Target, a DNA-packaging protein from Eubacteriales (the sequence may be one domain of it): MIEQIKLSMRISHDKLDNDIDANINACLCDLSRVGVATAGKENDPLIVKSAEFYCKWQYNYDGSADRYERAYVALRDSLSLCGDYNAK

Starting antibody Fv, with the heavy and light chains each numbered sequentially: VH: EVQLVESGGGLVQPGGSLRLSCAASGFTLSDYDMHWVRQAPGQGLEWVAYISADGSTTSYADSVKGRFTISADTSKNTAYLQMNSLRAEDTAVYYCARLPSYGLDDSYYNYETYWGQGTLVTVSS VL: DIQMTQSPSSLSASVGDRVTITCRASQSISNFLAWYQQKPGKAPKLLIYSASSLQSGVPSRFSGSRSGTDFTLTISSLQPEDFATYYCQQKGIFQPSATFGQGTKVEIK

The predicted pose of the binder on its target:
């Protein structure tokens, strides 16, 4: 997961890995808060995309933090309504 | 033993030009991002300009864009701020600094800060 | 550009007081915020980097915290040498510009 997110943000070093991991974990916690199943889904394309949008929001990628926040919230809320992603 | 020494400040008339120098010692200038920050008398800190460690990226505050140019000469281990079309509101102490910043490659990650002593620029008739 | 709104602009306090200074970023900056102390006629001195990490040689009475885009510098027990002006400063990995807050002057009562 982290390597895909770093690639999407053009980060080529590991010195931010702890900070990126913290943001990924915050994203997964927020997904779980709204009922999205995340355990064992670290390679799920929509979970990875959610973390990508979350990180691009937090880091203000290309100056577009507001757009990535909206994209993250929309995807998160859509997943919370999807039976394949419900925590049970 | 890291030091940054600014020079080139002085009195200049509005519309004039001035070039500030920032001589670095104790480290290699091309390994770090460099900034110019100014402080008008009795006022707060205002970021002015940025140059990336490899010199490929520069950026400027809106208040100076088009008038100021940051550069570096790695052979002299020195950064510069060329200031053109100076205005009274440019009157300030100018610092060069290494500030905490993060880059897109492994050469940019830096927590340590160093500031020069500052050089005064006065723009007045 | 990201605006940093710092408050208060000044405060008066006594030795031993707990002092709190806040900065708000206009956009997300993650934890890429620093706090500086500046005394008259001197260059700024780094206190806190990455929102909450204490710089080497800085007393433990200084601490920093973050909640979303709100950042706080706390001095748990003000000392005579802490009377100065304090600034927050942001610089993210995707923002070439750095931005300072307007400053908070801490004065002796």
């Amino acid at each position: 997961m982290i390597e895909q997110i770093k690639l999407s943000m053009r980060i080529s070093h590991d010195k931010l890995d702890n900070d990126i991991d913290a943001n990924i974990n915050a994203c997964l916690c927020d997904l779980s808060r709204v009922g999205v199943a995340t355990a064992g889904k670290e390679n799920d394309p929509l979970i990875v995309k959610s973390a990508e949008f979350y990180c691009k929001w937090q880091y203000n990628y290309d100056g577009s933090a507001d757009r990535y926040e909206r994209a993250y919230v929309a995807l998160r809320d859509s997943l919370s309504l999807c039976g394949d992603y419900n925590a049970k | 033993e890291v030091q940054l020494v600014e020079s080139g400040g002085g009195l200049v008339q509005p519309g004039g030009s001035l070039r500030l120098s920032c001589a670095a010692s104790g480290f290699t200038l091309s390994d770090y991002d460099m900034h110019w920050v100014r402080q008008a008398p009795g006022q707060g800190l205002e970021w002015v300009a940025y140059i990336s460690a490899d010199g490929s990226t520069t950026s400027y505050a809106d208040s100076v864009k088009g008038r100021f140019t940051i550069s570096a000469d790695t052979s002299k281990n020195t950064a510069y701020l060329q200031m053109n079309s100076l205005r009274a509101e440019d009157t300030a102490v100018y610092y060069c600094a290494r500030l905490p910043s993060y880059g897109l490659d492994d050469s940019y990650y830096n927590y340590e800060t160093y500031w020069g002593q500052g050089t005064l620029v006065t723009v007045s008739s | 550009d990201i605006q940093m709104t710092q408050s208060p602009s000044s405060l008066s306090a006594s030795v031993g007081d707990r002092v709190t200074i806040t900065c708000r970023a206009s956009q997300s900056i993650s934890n890429f915020l620093a706090w500086y102390q500046q005394k008259p006629g001197k260059a700024p001195k780094l206190l806190i980097y990455s929102a909450s990490s204490l710089q080497s040689g800085v007393p433990s009475r200084f601490s920093g915290s973050r909640s979303g885009t709100d950042f706080t510098l706390t001095i748990s027990s003000l000392q005579p040498e802490d009377f100065a002006t304090y600034y927050c400063q942001q610089k993210g990995i995707f923002q070439p510009s750095a931005t300072f807050g307007q400053g908070t002057k801490v004065e002796i009562k």

Structures and outcomes alike were computed; the rankings reflect predicted interface quality, and no experiment stands behind them.

## Variant 1: heavy p.Tyr102Lys

The edit replaced an aromatic residue in CDR-H3 with a long, positively charged one. The starting design served as the reference, and its predicted pose was too uncertain to say what heavy Tyr102 touched. The variant ranked lower, so the reference was kept. Lysine's position was no better defined, and the contacts therefore offered no explanation for the predicted loss.

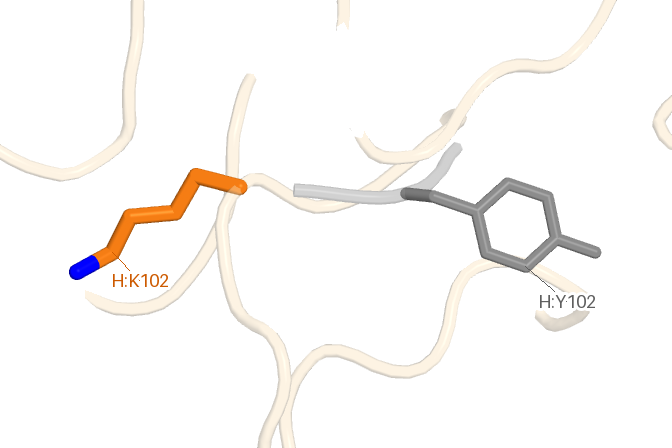
Close-up of heavy p.Tyr102Lys, with the old side chain in gray and the new one in orange (target residues, blue in these close-ups, are too far away to be drawn here). Throughout, dashed lines are the polar contacts of just the one model drawn; some don't hold up in repeat predictions, and the text doesn't count them.

## Variant 2: light p.Ser30Lys

Here a small polar residue in CDR-L1 gave way to lysine. What light Ser30 contacted in the reference could not be read reliably. Predicted affinity fell, and the edit was dropped. With no dependable placement for light Lys30 either, it was unclear whether its length, its charge or something more distant was responsible.

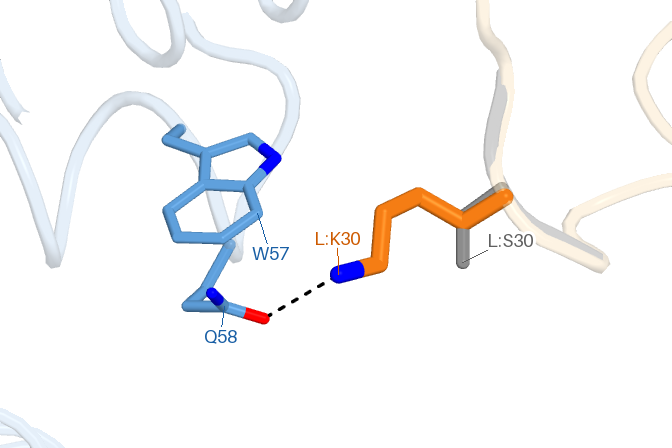
Close-up of light p.Ser30Lys, with target residues Trp57 and Gln58 drawn.

## Variant 3: heavy p.Tyr109Ser + light p.Ser30Asn

Two edits were made together. One removed an aromatic ring from CDR-H3; the other exchanged the light CDR-L1 serine for asparagine, a somewhat larger side chain that carries an amide. Neither original residue had a trustworthy set of contacts in the reference. The pair was expected to hurt binding and was not carried forward. Both new residues were also poorly placed in the model, and nothing in this variant separated the effect of one edit from that of the other.

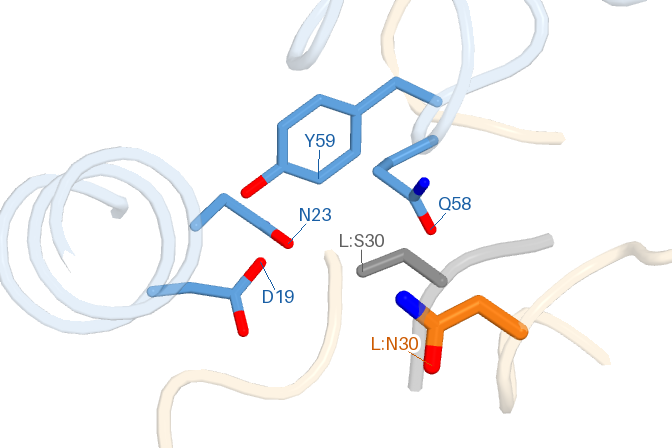
Close-up of light p.Ser30Asn, with target residues Asp19, Asn23, Gln58 and Tyr59 drawn.

## Variant 4: light p.Pro96Lys

This edit put a flexible, charged side chain where CDR-L3 had a rigid proline. As before, the reference gave no reliable view of what the original residue touched. The variant ranked higher and became the new reference. Yet light Lys96 itself made no lasting contact with the target in the model. The predicted gain may have been indirect, but the contacts did not show how it arose.

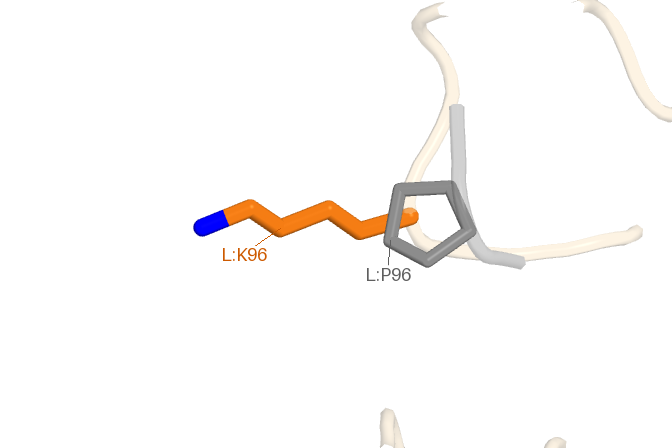
Close-up of light p.Pro96Lys, with no target residue near enough to be drawn.

## Variant 5: heavy p.Tyr108Asp

In CDR-H3, a large aromatic side chain was exchanged for a short, negatively charged one. Heavy Tyr108 had held no consistent contact with the target in the reference. Predicted affinity was essentially unchanged, and the reference stayed in place. Heavy Asp108 made no consistent contact either, which fits a position that mattered little to the modelled interface at this stage.

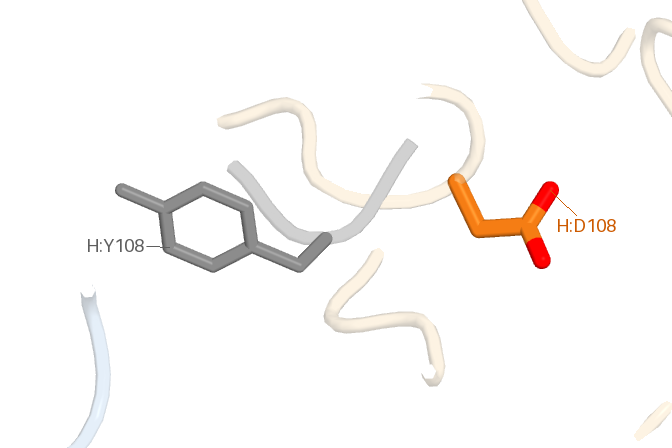
Close-up of heavy p.Tyr108Asp, with no target residue near enough to be drawn.

## Variant 6: light p.Ser30Asn

The asparagine edit in CDR-L1 was now tried alone, on the reference carrying light Lys96. There, light Ser30 shared a backbone-to-backbone hydrogen bond with target Gln58 and lay against target Tyr59. Predicted affinity rose by a large margin, and the variant became the reference. Light Asn30 kept both contacts and added hydrogen bonds to target Asp19 and Asn23, two polar helical residues. Asparagine's larger polar side chain probably suited them better than serine's. The earlier pairing with heavy Ser109 had ranked lower in a different background, so the benefit may depend on the rest of the design.

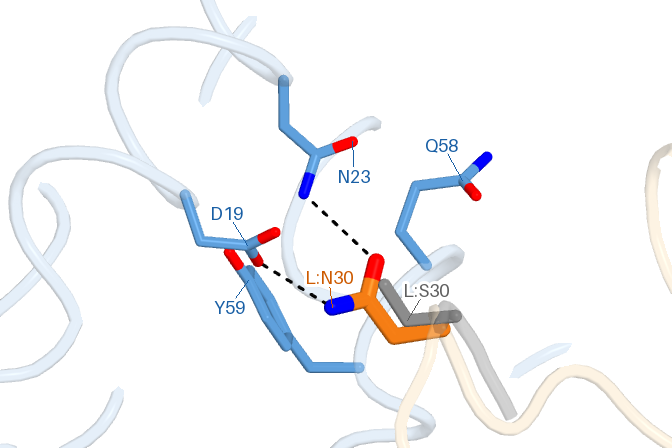
Close-up of light p.Ser30Asn, with target residues Asp19, Asn23, Gln58 and Tyr59 drawn.

## Variant 7: light p.Asn31Asp

Next to light Asn30, this edit turned a neutral amide into an acid of nearly the same size. In the reference, light Asn31 made a hydrogen bond to target Asp19. The variant ranked far lower and was set aside. No reliable contacts could be assigned to light Asp31. Since target Asp19 is itself acidic, repulsion between two negative charges is a likely reason.

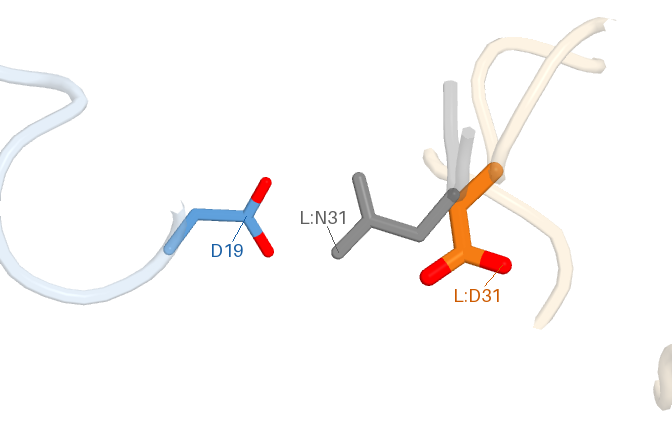
Close-up of light p.Asn31Asp, with target residue Asp19 drawn.

## Variant 8: light p.Gln27Arg

Light Gln27, near the start of CDR-L1, hydrogen-bonded to target Asn60 in a loop. The edit introduced a longer side chain with a positive charge. It was expected to hurt binding badly, and the reference was retained. The model no longer placed this part of the interface dependably. Arginine's extra size or charge may have been poorly tolerated beside target Asn60, although the contacts could not tell the two apart.

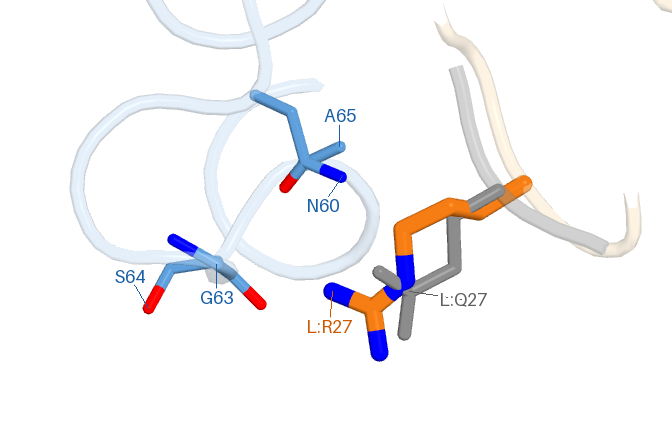
Close-up of light p.Gln27Arg, with target residues Asn60, Gly63, Ser64 and Ala65 drawn.

## Variant 9: heavy p.Tyr109Ser

The CDR-H3 edit from the earlier pair was now tested by itself. In the reference, the ring of heavy Tyr109 rested against target Lys15 and Leu16. Predicted affinity dropped sharply, and the edit was not kept. Heavy Ser109 had no dependable contacts. Serine is too small to cover the same surface, which may have contributed, but whether that alone accounts for so large a fall remained open.

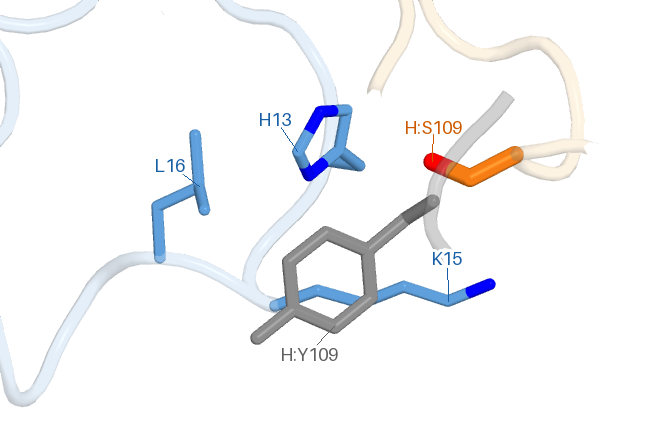
Close-up of heavy p.Tyr109Ser, with target residues His13, Lys15 and Leu16 drawn.

## Variant 10: light p.Ser28Ile

Light Ser28 sat in a busy part of CDR-L1. It lay against target Trp57 and Gln58, its side chain hydrogen-bonded to the backbone of Gln58, and its own backbone hydrogen-bonded to target Asn60. The edit replaced it with a bulkier, purely hydrophobic residue. The variant ranked far lower, leaving the reference unchanged. None of the former contacts could be confirmed for light Ile28. Its side chain cannot form hydrogen bonds, and its added bulk may also have fitted poorly.

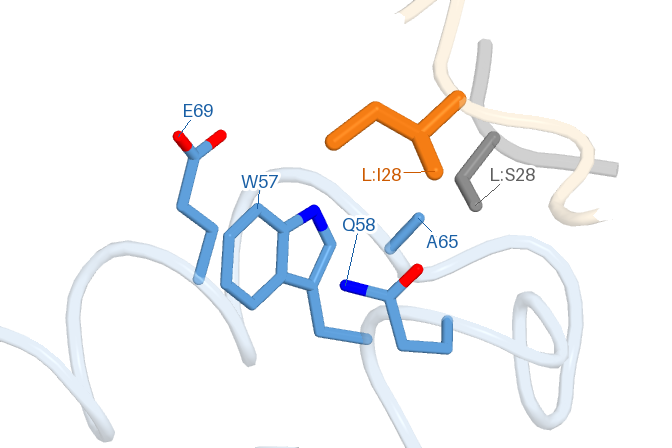
Close-up of light p.Ser28Ile, with target residues Trp57, Gln58, Ala65 and Glu69 drawn.

## Variant 11: light p.Asn30Leu

This edit exchanged the CDR-L1 amide for a hydrophobic side chain of similar size. Light Asn30 had been hydrogen-bonded to target Asp19 and Asn23, joined to target Gln58 through backbone atoms, and in contact with target Tyr59. A steep fall in predicted affinity followed, and asparagine was kept. The contacts of light Leu30 could not be established. Leucine's side chain cannot hydrogen-bond to target Asp19 or Asn23, so lost polarity is the probable cause.

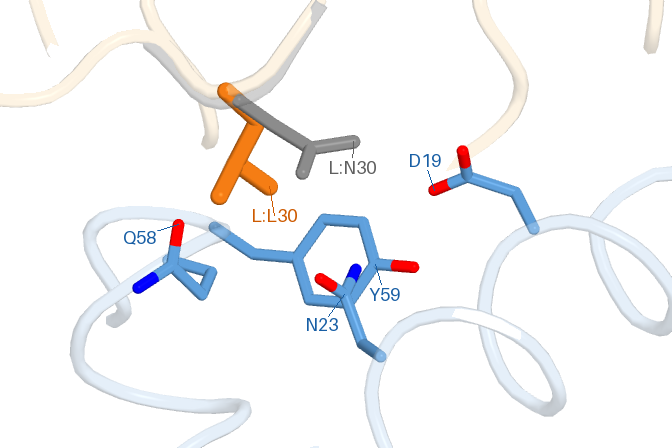
Close-up of light p.Asn30Leu, with target residues Asp19, Asn23, Gln58 and Tyr59 drawn.

## Variant 12: light p.Ser28Trp

Position 28 of the light chain was edited again, this time to the largest aromatic residue. The serine being replaced touched target Trp57 and Gln58 and hydrogen-bonded to the Gln58 backbone, while its own backbone bonded to target Asn60. The edit was expected to hurt severely, and the reference stood. No trustworthy arrangement emerged for light Trp28. Its great bulk, in a place occupied by a small residue, is the simplest explanation.

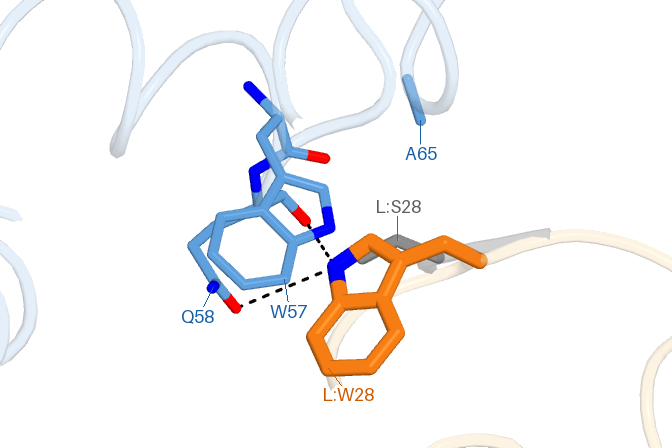
Close-up of light p.Ser28Trp, with target residues Trp57, Gln58 and Ala65 drawn.

## Variant 13: light p.Ser28His + light p.Asn30Tyr

Both edits placed larger ring-bearing side chains in CDR-L1. Light Ser28 had its contacts with target Trp57, Gln58 and Asn60; light Asn30 had its hydrogen bonds to target Asp19 and Asn23, alongside its contacts with Gln58 and Tyr59. Together the edits ranked far lower, and neither was adopted. Neither new residue was reliably placed. Both can form hydrogen bonds, so size may have been the difficulty, but the variant did not show which edit did more harm.

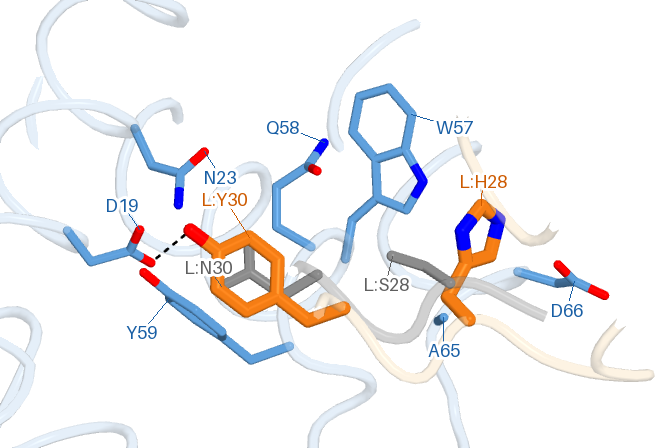
Close-up of light p.Ser28His + light p.Asn30Tyr, with target residues including Asp19, Asn23, Trp57, Gln58 and Tyr59 drawn.

## Variant 14: heavy p.Tyr109Phe + light p.Phe94Tyr

One edit removed a hydroxyl in CDR-H3, and the other added one in CDR-L3. Heavy Tyr109 rested on target Lys15 and Leu16, while light Phe94 lay against target Met9, Tyr59, Asn60 and Tyr61. The variant ranked higher and became the reference. Heavy Phe109 kept its contacts and also reached target His13. Light Tyr94 stayed against Met9, Tyr59 and Tyr61, and its side chain gained a hydrogen bond to the backbone of Met9, which phenylalanine could not make. That bond may have helped, but the credit belongs to the pair.

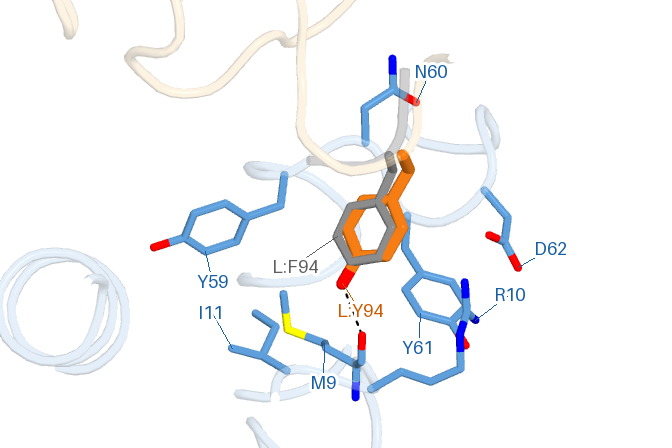
Close-up of light p.Phe94Tyr, with target residues including Met9, Tyr59, Asn60 and Tyr61 drawn.

## Variant 15: heavy p.Phe109Ser

This edit again put serine at heavy position 109, now on the reference with light Tyr94. Heavy Phe109 had been lying against target His13, Lys15 and Leu16. Predicted affinity held about level, so the reference was not replaced. Heavy Ser109 made no lasting contact, but neighboring heavy Tyr108 settled against target Lys15. That new contact may have made up for part of the lost aromatic surface.

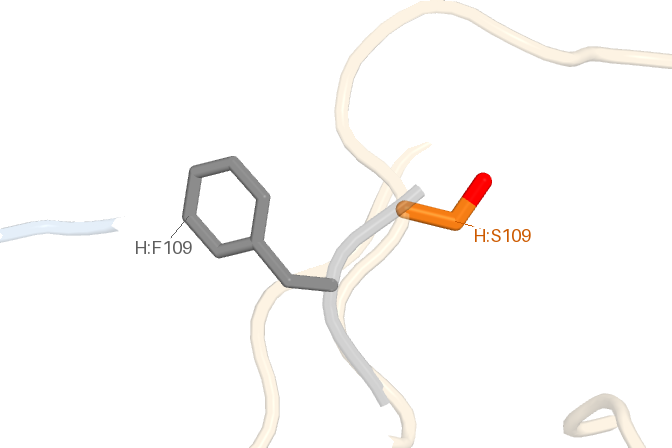
Close-up of heavy p.Phe109Ser, with no target residue near enough to be drawn.

## Final design

The best-ranked design was the reference from variant 14. It carried light p.Ser30Asn, light p.Pro96Lys, heavy p.Tyr109Phe and light p.Phe94Tyr, and it ranked far above the start, with a confidently modelled interface.

Final antibody Fv, heavy and light chains: VH: EVQLVESGGGLVQPGGSLRLSCAASGFTLSDYDMHWVRQAPGQGLEWVAYISADGSTTSYADSVKGRFTISADTSKNTAYLQMNSLRAEDTAVYYCARLPSYGLDDSYFNYETYWGQGTLVTVSS VL: DIQMTQSPSSLSASVGDRVTITCRASQSINNFLAWYQQKPGKAPKLLIYSASSLQSGVPSRFSGSRSGTDFTLTISSLQPEDFATYYCQQKGIYQKSATFGQGTKVEIK

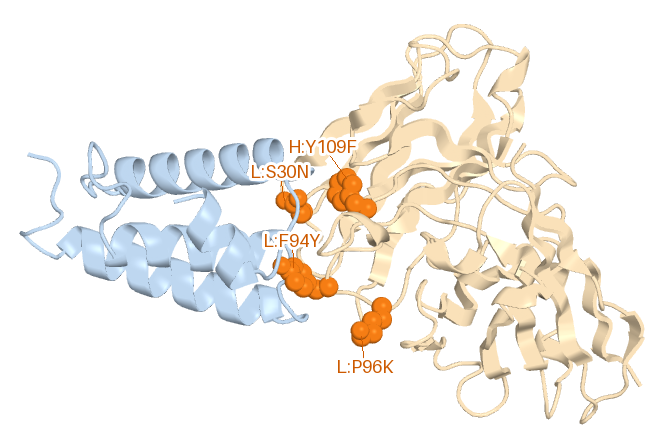
The whole final complex, with the target in pale blue, the binder in pale orange and the side chains that differ from the start as orange spheres.

## What this target favors

The predictions favored a light-chain CDR-L1 made of small or medium-sized neutral polar residues. Asparagine at light 30 suited target Asp19 and Asn23, whereas leucine there was predicted to be costly. Light Asn31 also served Asp19, and an acid at that position should be avoided. Light 28 favored serine: isoleucine and tryptophan each ranked far lower, as did histidine when paired with light Tyr30. Light Gln27 was preferred to arginine beside target Asn60.

In CDR-L3, tyrosine at light 94 could both cover target Met9, Tyr59 and Tyr61 and hydrogen-bond to the Met9 backbone, though its benefit was never separated from that of heavy Phe109. Lysine was favored over proline at light 96 for reasons the contacts did not reveal.

The heavy chain addressed the target loop around His13 and Lys15. An aromatic residue at heavy 109 was compatible with this surface, but its importance depended on context: serine ranked far lower in one background and about level in another. In the final model, heavy Asp106 formed a salt bridge with target Lys15, and the backbones of heavy Gly103 and Leu104 hydrogen-bonded to His13 and Ser12. Light Phe32 and Ile93 covered target Leu16, with Phe32 also touching Tyr59 and Ile93 touching Ile11. These residues were never varied, so keeping them is a reasonable default, not a tested rule.